User: The target is a DUF4926 domain-containing protein from Cyanobacteriota: MSKKIKIGEQVTLVENLPDLGLFRGQVGTVVQEYEPGVYDVEFRFLSGRDQLIVTTLRSGMLMPLHPVKR

The starting nanobody, numbered sequentially, is: QVQLQESGGGLVQAGDSLRLSCAASGRVTDDMALGWFRQAPGKEREFVAASGSKTIYADSVKGRFTISRNNAKNTVYLQMNSLKPEDTAVYYCVAIEFLDVSGPYYRTRIFYWGQGTQVTVSS

Predicted complex (target, then binder):
Amino acid sequence: MSKKIKIGEQVTLVENLPDLGLFRGQVGTVVQEYEPGVYDVEFRFLSGRDQLIVTTLRSGMLMPLHPVKR
Amino acid sequence: QVQLQESGGGLVQAGDSLRLSCAASGRVTDDMALGWFRQAPGKEREFVAASGSKTIYADSVKGRFTISRNNAKNTVYLQMNSLKPEDTAVYYCVAIEFLDVSGPYYRTRIFYWGQGTQVTVSS
């Protein structure tokens, strides 16, 4: 179940990170890759233009957003 | 939650100096980095300077801008010397909180932003 994740791509969380106020299904943007499968992901809160979270996550925490073409 | 309020912006001529201030309140700790970003019309917000474990400047402002910090007052300052028209922007104060979430690979940065103060440098 290896996913190809690229810098600039949108991804979703596959599980909650409640200490950060982030939840499964929340969308983030990949801003850096430190090594294969380890990414910085930027999350923006809908209610707060004054808060931005960047957190380092393994690929197993992320699902790329792929529209259903068929 | 962290609240940030900038002050000290204005209209000046090229070659002038300005000093920006930013008062931070709420859950502010000495371990947070405090700093400045700026956004010129039609451009993305860009890094200017930060005071944390180290002091870091953008290349475009090195030697002209100085960041300083008073932790007792939770206040950060930006002394801007030799201002140029390309320094014209809204200057945003930023506080950066660093958290270890879990495991050796999980590092989190939370950015809190002020509302901005306008700096306009005419030629």
């Amino acid at each position: 179940m290896s996913k190809k994740i690229k810098i600039g791509e949108q991804v979703t969380l596959v599980e909650n990170l409640p200490d950060l106020g982030l939840f499964r299904g929340q969308v983030g943007t990949v801003v850096q890759e430190y090594e294969p499968g380890v990414y910085d992901v930027e999350f923006r809160f809908l209610s707060g233009r004054d808060q931005l979270i960047v957190t380092t996550l393994r690929s197993g925490m992320l699902m790329p957003l792929h529209p259903v073409k068929r | 939650q962290v609240q940030l309020q900038e002050s000290g912006g204005g209209l000046v001529q090229a070659g002038d100096s300005l000093r920006l201030s930013c008062a931070a309140s709420g859950r502010v700790t000495d371990d947070m980095a405090l700093g400045w970003f700026r956004q010129a019309p039609g451009k993305e917000r860009e890094f200017v300077a930060a005071s944390g474990s180290k002091t870091i400047y953008a290349d475009s402002v090195k030697g002209r801008f100085t960041i300083s910090r008073n932790n007792a007052k939770n206040t950060v300052y930006l002394q801007m010397n030799s201002l140029k028209p390309e320094d014209t922007a809204v200057y945003y104060c930023v506080a950066i909180e660093f958290l270890d979430v879990s495991g050796p690979y999980y590092r989190t940065r939370i950015f809190y932003w002020g509302q901005g103060t306008q700096v306009t440098v005419s030629s």

All structures and binding effects here are predictions, so experiments might show otherwise.

Binder Y106 rests against target L57, while T108 touches target L20 and hydrogen-bonds to T55. Is Y106S+T108H predicted to be the better binder?

Reply: No, it is predicted worse than the start, with no reliable bound pose. Losing either the ring or the threonine's hydrogen bond could be responsible.

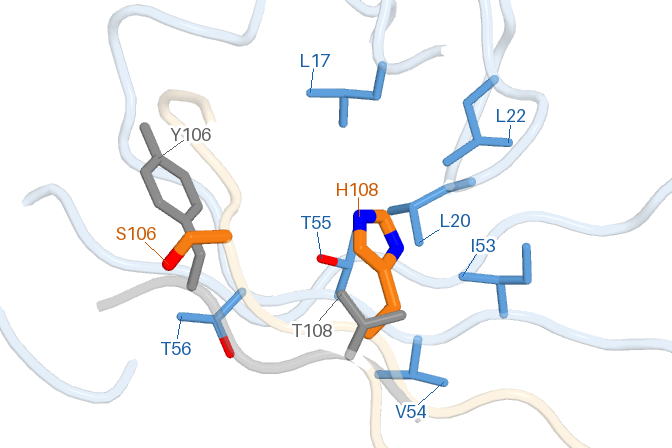
Y106S+T108H is overlaid on the earlier pose near target L20 and T55, with old side chains gray, new ones orange and target residues blue. In every panel, a dashed line is a polar contact in that particular model; a bond that most other predictions lack is treated as absent in the text.

User: Binder V101 has no steady contact, and I110 lies against target Q51 and I53. Does V101L+I110Y do anything to binding?

Reply: Yes, it weakens predicted binding. The pose is uncertain, but tyrosine may be too bulky at 110.

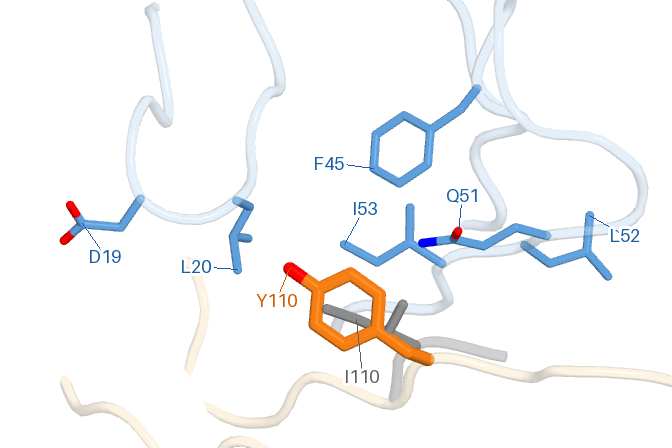
I110Y is shown near target Q51 and I53.

User: Alongside V101 and Y106, consider binder R109, salt-bridged to target D40, and F111, touching target L52 and V54. Briefly: V101I+Y106A+R109D+F111S and binding?

Reply: Predicted to impair it, with no dependable pose. Removing two rings and placing an acid near D40 are both plausible costs.

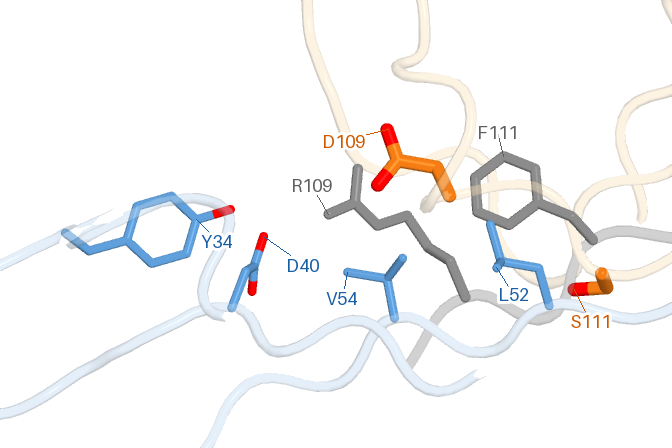
R109D+F111S is overlaid on the earlier pose near target D40 and L52.

User: Binder L99 grazes target L20, and Y105 leans on target R58. Is L99I+Y105R predicted to bind better?

Reply: No, predicted worse. No clear pose emerges, though the new arginine might repel R58.

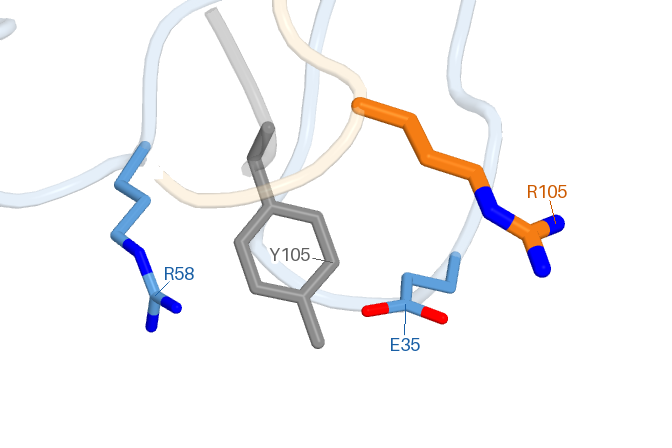
Y105R is overlaid on the earlier pose near target E35 and R58.

User: With binder V101 lacking a steady partner and Y106 against target L57, does V101G+Y106L affect binding?

Reply: Yes, it greatly strengthens predicted binding and becomes the running best. L106 nestles against target T56 and R58 and forms a backbone hydrogen bond with T56. Binder Y105 leaves R58 and hydrogen-bonds to target D19, while P104 gains target L17 and M61, although R107 and T108 lose some contact. G101 has no steady partner. The CDR3 loop seems to reseat, and either mutation could enable that.

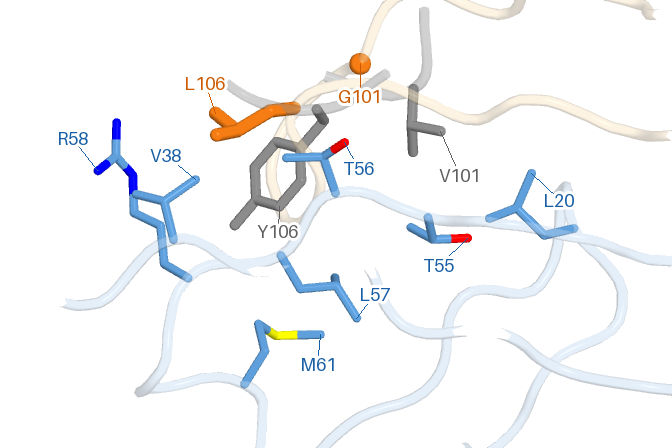
V101G+Y106L is shown with target T56, L57 and R58.

User: In that design, T108 touches target L20 and hydrogen-bonds to T55, and Y112 touches target Q51. Briefly: T108Q+Y112Q and binding?

Reply: Predicted to impair it severely, leaving the pose unresolved. Glutamine may be too long for the threonine's site, though Y112 also loses its ring.

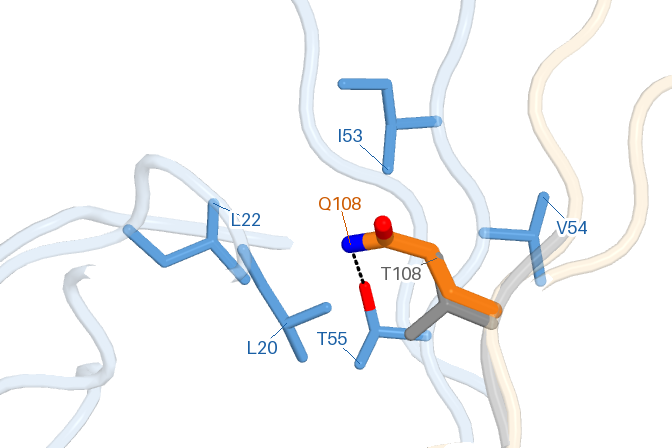
T108Q is shown near target L20 and T55.

User: Binder L106, T108, R109 and F111 line the target strand from L52 to R58, with R109 also reaching D40. Is L106Y+T108M+R109F+F111Y predicted to be better?

Reply: No, predicted far worse. There is no trustworthy pose, but the larger side chains may disturb pairing with that strand.

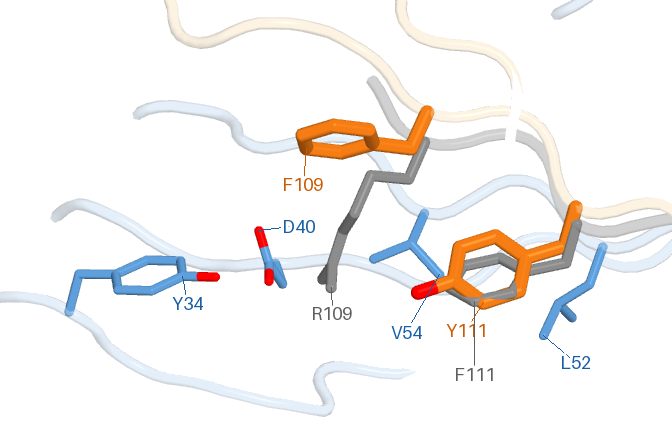
R109F+F111Y is overlaid on the earlier pose near target D40, L52 and V54.

User: Binder Y105 touches target L17, L20 and T55 and hydrogen-bonds to D19; L106 touches target T56 and R58. Does Y105K+L106I do anything at all?

Reply: Not really, it is predicted neutral, so the running best stays. K105 keeps L17 and L20 and forms a salt bridge with D19, while I106 preserves leucine's contacts. Lysine's hydrocarbon stem and polar tip apparently stand in for tyrosine.

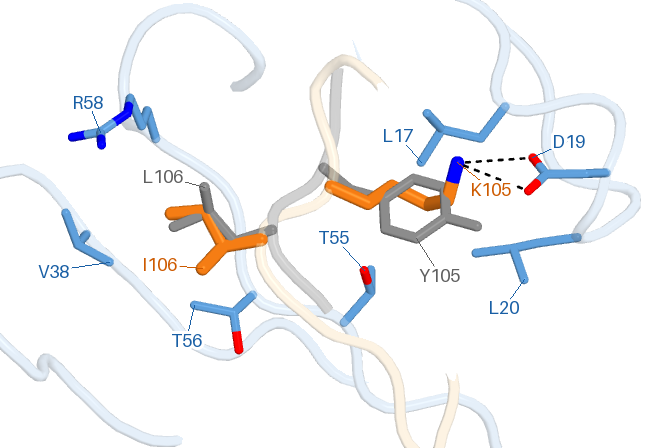
Y105K+L106I is shown near target D19, L20 and T56.

User: Binder Y105 bonds to target D19, and R109 to target D40. Briefly: Y105F+R109F and binding?

Reply: Predicted to impair it. F105 retains only target L20, and F109 only its backbone bond to target V54. The missing hydroxyl may unseat position 105, but its effect cannot be separated from the lost salt bridge.

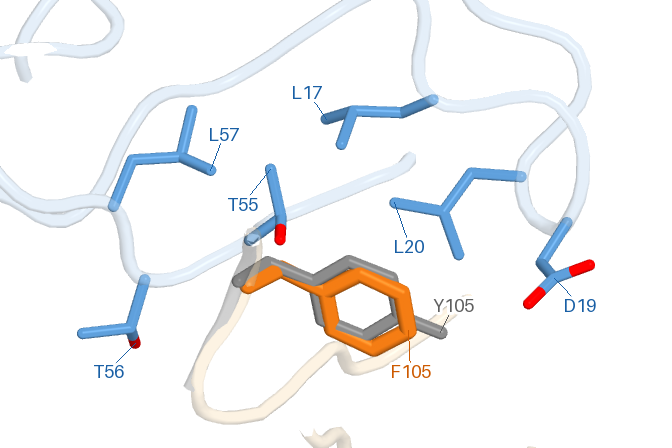
Y105F is shown near target D19 and L20.

User: Binder L99 skims target L20, while Y105, L106 and F111 meet target D19, T56 and L52, respectively. Is L99S+Y105E+L106G+F111L the better predicted binder?

Reply: No, this mutant is predicted far worse and cannot be placed reliably. Glutamate may repel D19, and glycine offers no side chain for packing.

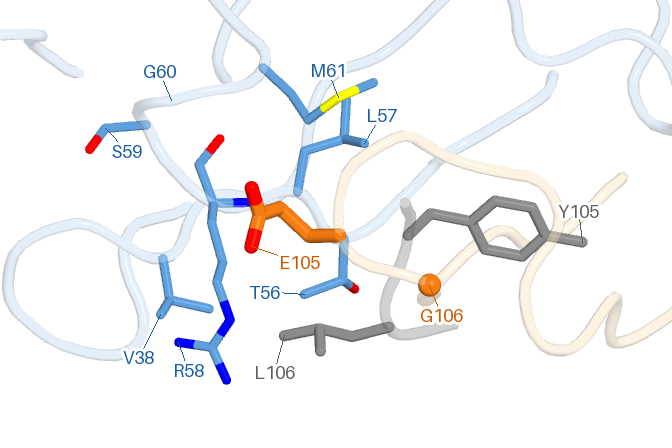
Y105E+L106G is overlaid on the earlier pose near target T56 and R58.

User: Binder I110 touches target Q51 and I53, and Y112 also touches Q51. Does I110V+Y112G change binding?

Reply: Yes, it sharply weakens predicted binding. No firm pose results, perhaps because both smaller residues cover less of this patch.

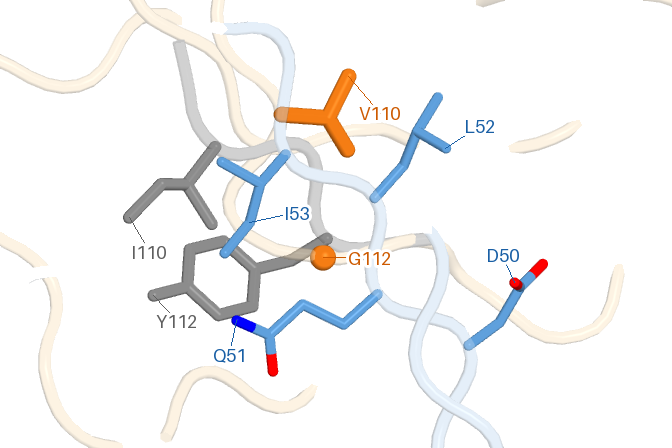
I110V+Y112G is overlaid on the earlier pose near target Q51 and I53.

User: Binder L106 sits against target T56 and R58, and R109 pairs with target D40. Briefly: L106H+R109S and binding?

Reply: Predicted to impair it greatly. The new contacts are uncertain, but polar histidine may suit leucine's site poorly, and serine removes both charge and bulk.

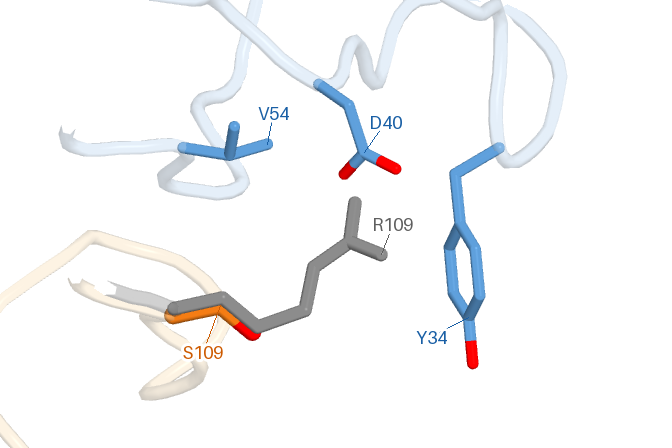
R109S is shown near target Y34, D40 and V54.

User: Binder L99, Y105, L106 and Y112 reach target L20, D19, T56 and Q51, respectively. Is L99S+Y105I+L106Q+Y112R predicted to bind better?

Reply: No, predicted far worse, without a settled pose. Losing the polar tip at 105 and adding one at 106 are possible causes.

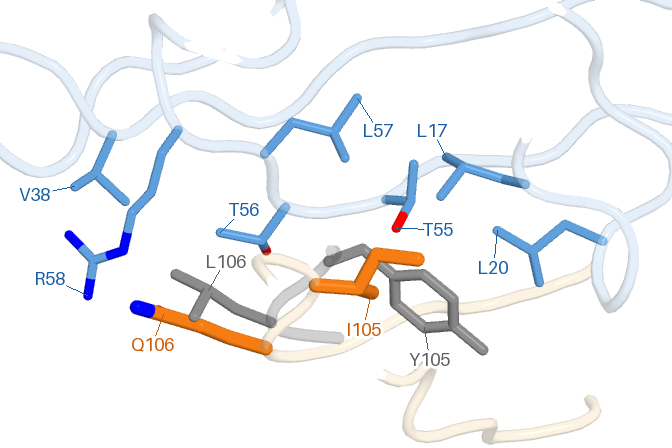
Y105I+L106Q is shown near target L20, T56 and R58.

User: Binder P104 touches target L17 and M61, while R107, R109 and I110 meet target T56, D40 and Q51, respectively. Does P104F+R107H+R109Y+I110M affect binding?

Reply: Yes, it greatly weakens predicted binding. F104 keeps proline's partners and the backbone pairing survives, but Y109 loses D40 and M110 trades Q51 for target L20. Binder Y105 and F111 lose some packing, while H107 and T108 gain contact with target T55. These mixed changes do not readily explain so large a drop.

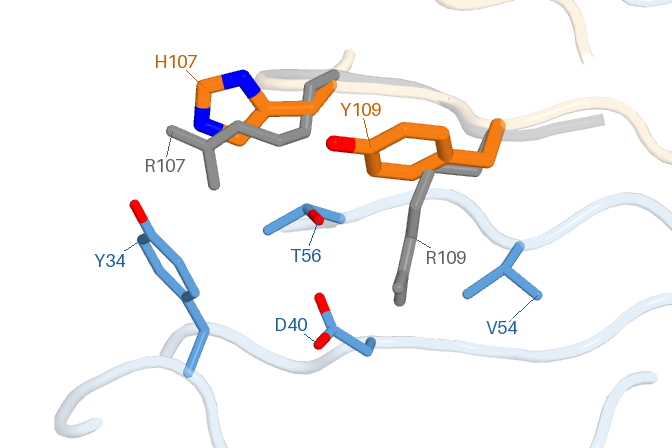
R107H+R109Y is shown near target Y34, D40 and T56.

User: Binder P104 rests on target L17 and M61, and Y112 on target Q51. Briefly: P104G+Y112R and binding?

Reply: Predicted to improve it, making this mutant the running best. R112 hydrogen-bonds to Q51, while G104 only brushes target L17, L57 and M61. The gain could come from arginine suiting the glutamine's amide, from glycine relaxing the loop, or both.

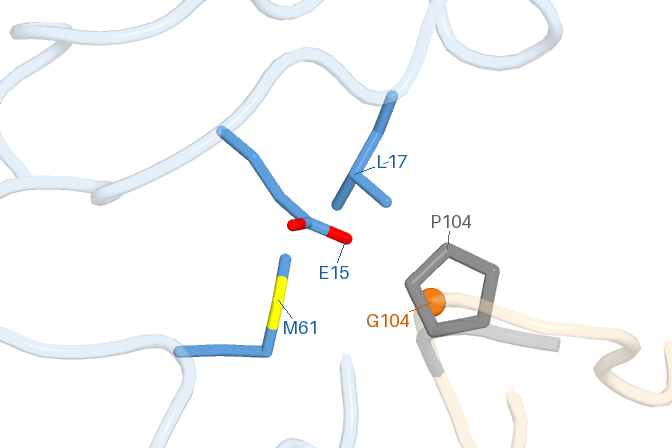
P104G is shown near target L17 and M61.

User: Binder S53 and D100 lack steady contacts, R107 bonds to target T56, and R109 pairs with target D40. Is S53K+D100S+R107K+R109W predicted to be better?

Reply: Yes, predicted better, and it becomes the running best. K107 keeps its backbone bond to T56 and gains a hydrogen bond to target Y34, which may help. W109 keeps the backbone bond to target V54, so the salt bridge is dispensable in this combination. K53 and S100 have no steady partners, and no single mutation can take the credit.

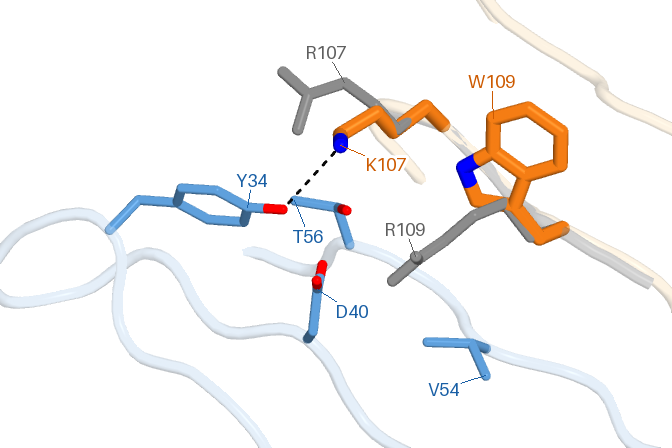
R107K+R109W is shown near target Y34, D40, V54 and T56.

User: The binder's own T55, in CDR2, has no steady contact, and F111 lies against target L52. Does T55K+F111T do anything to binding?

Reply: Yes, it weakens predicted binding substantially. T111 keeps the backbone bond to L52 but loses the packing, although binder W109 gains packing against target V54. K55 finds no steady partner, so the lost ring is the likelier cause.

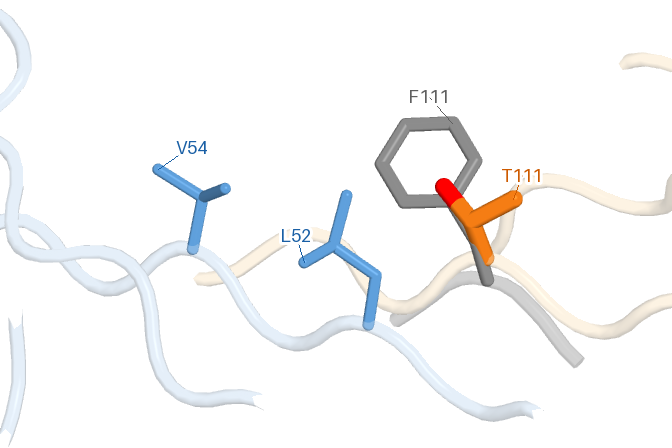
F111T is shown near target L52 and V54.

User: Binder L106 touches target T56 and R58, and I110 touches target Q51 and I53. Briefly: L106N+I110W and binding?

Reply: Predicted to impair it severely, with no convincing pose. Asparagine may be too polar for its site, and tryptophan too large.

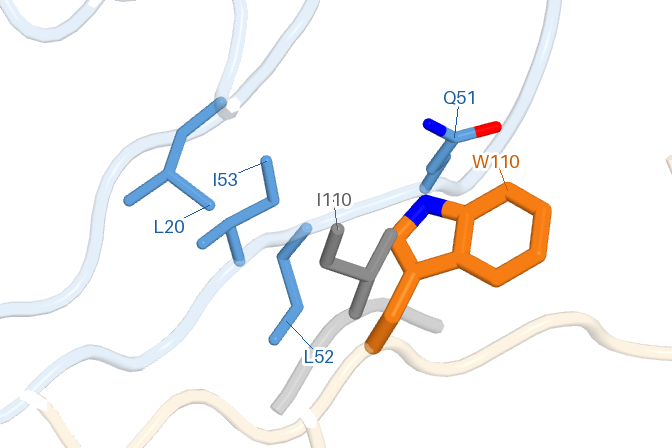
I110W is shown near target Q51 and I53.

User: Binder Y105 contacts target L17, D19, L20 and T55, next to L106 on target T56 and R58. Is Y105S+L106W predicted to bind better?

Reply: No, predicted far worse, and its placement is unclear. Serine probably cannot span tyrosine's site, while tryptophan may crowd the strand.

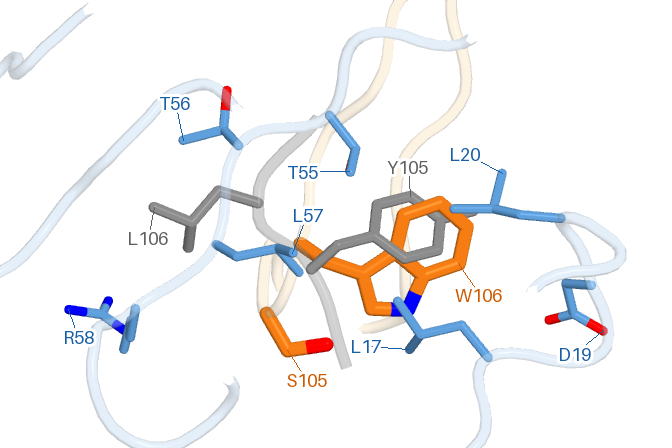
Y105S+L106W is shown near target D19, L20, T56 and R58.

User: Which design is best overall, and what does this target want?

Reply: The best carries S53K+D100S+V101G+P104G+Y106L+R107K+R109W+Y112R and is predicted to bind far better than the start, with moderate confidence in its interface: QVQLQESGGGLVQAGDSLRLSCAASGRVTDDMALGWFRQAPGKEREFVAASGKKTIYADSVKGRFTISRNNAKNTVYLQMNSLKPEDTAVYYCVAIEFLSGSGGYLKTWIFRWGQGTQVTVSS

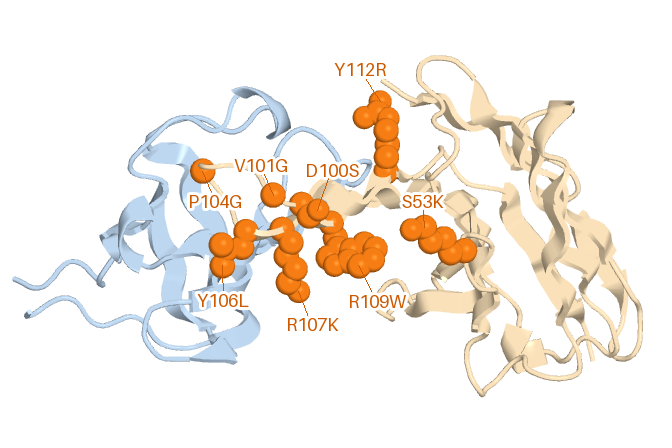
The final complex shows the target in pale blue and the binder in pale orange, with mutated side chains as orange spheres.

The predictions favor a CDR3 that runs along the target's strand, with backbone hydrogen bonds from binder 106 and 107 to target T56, 109 to V54, 111 to L52, and framework W113 to D50.

On the binder, they favor a long side chain at 105, tyrosine or apparently lysine, that covers target L17 and L20 and offers D19 a polar tip. Leucine or isoleucine suits 106, T108 hydrogen-bonds to target T55, and I110 and F111 supply hydrophobic packing against target I53 and L52. K107 and R112 add hydrogen bonds to target Y34 and Q51, and 109 need not be charged. Glycines at 101 and 104 accompany gains, though neither is tested alone.

The predictions argue against polar or aromatic residues at 106, losing the reach from 105 to target D19, enlarging 108 or 110, and removing the ring at 111. Each warning is an inference from mutants carrying several changes.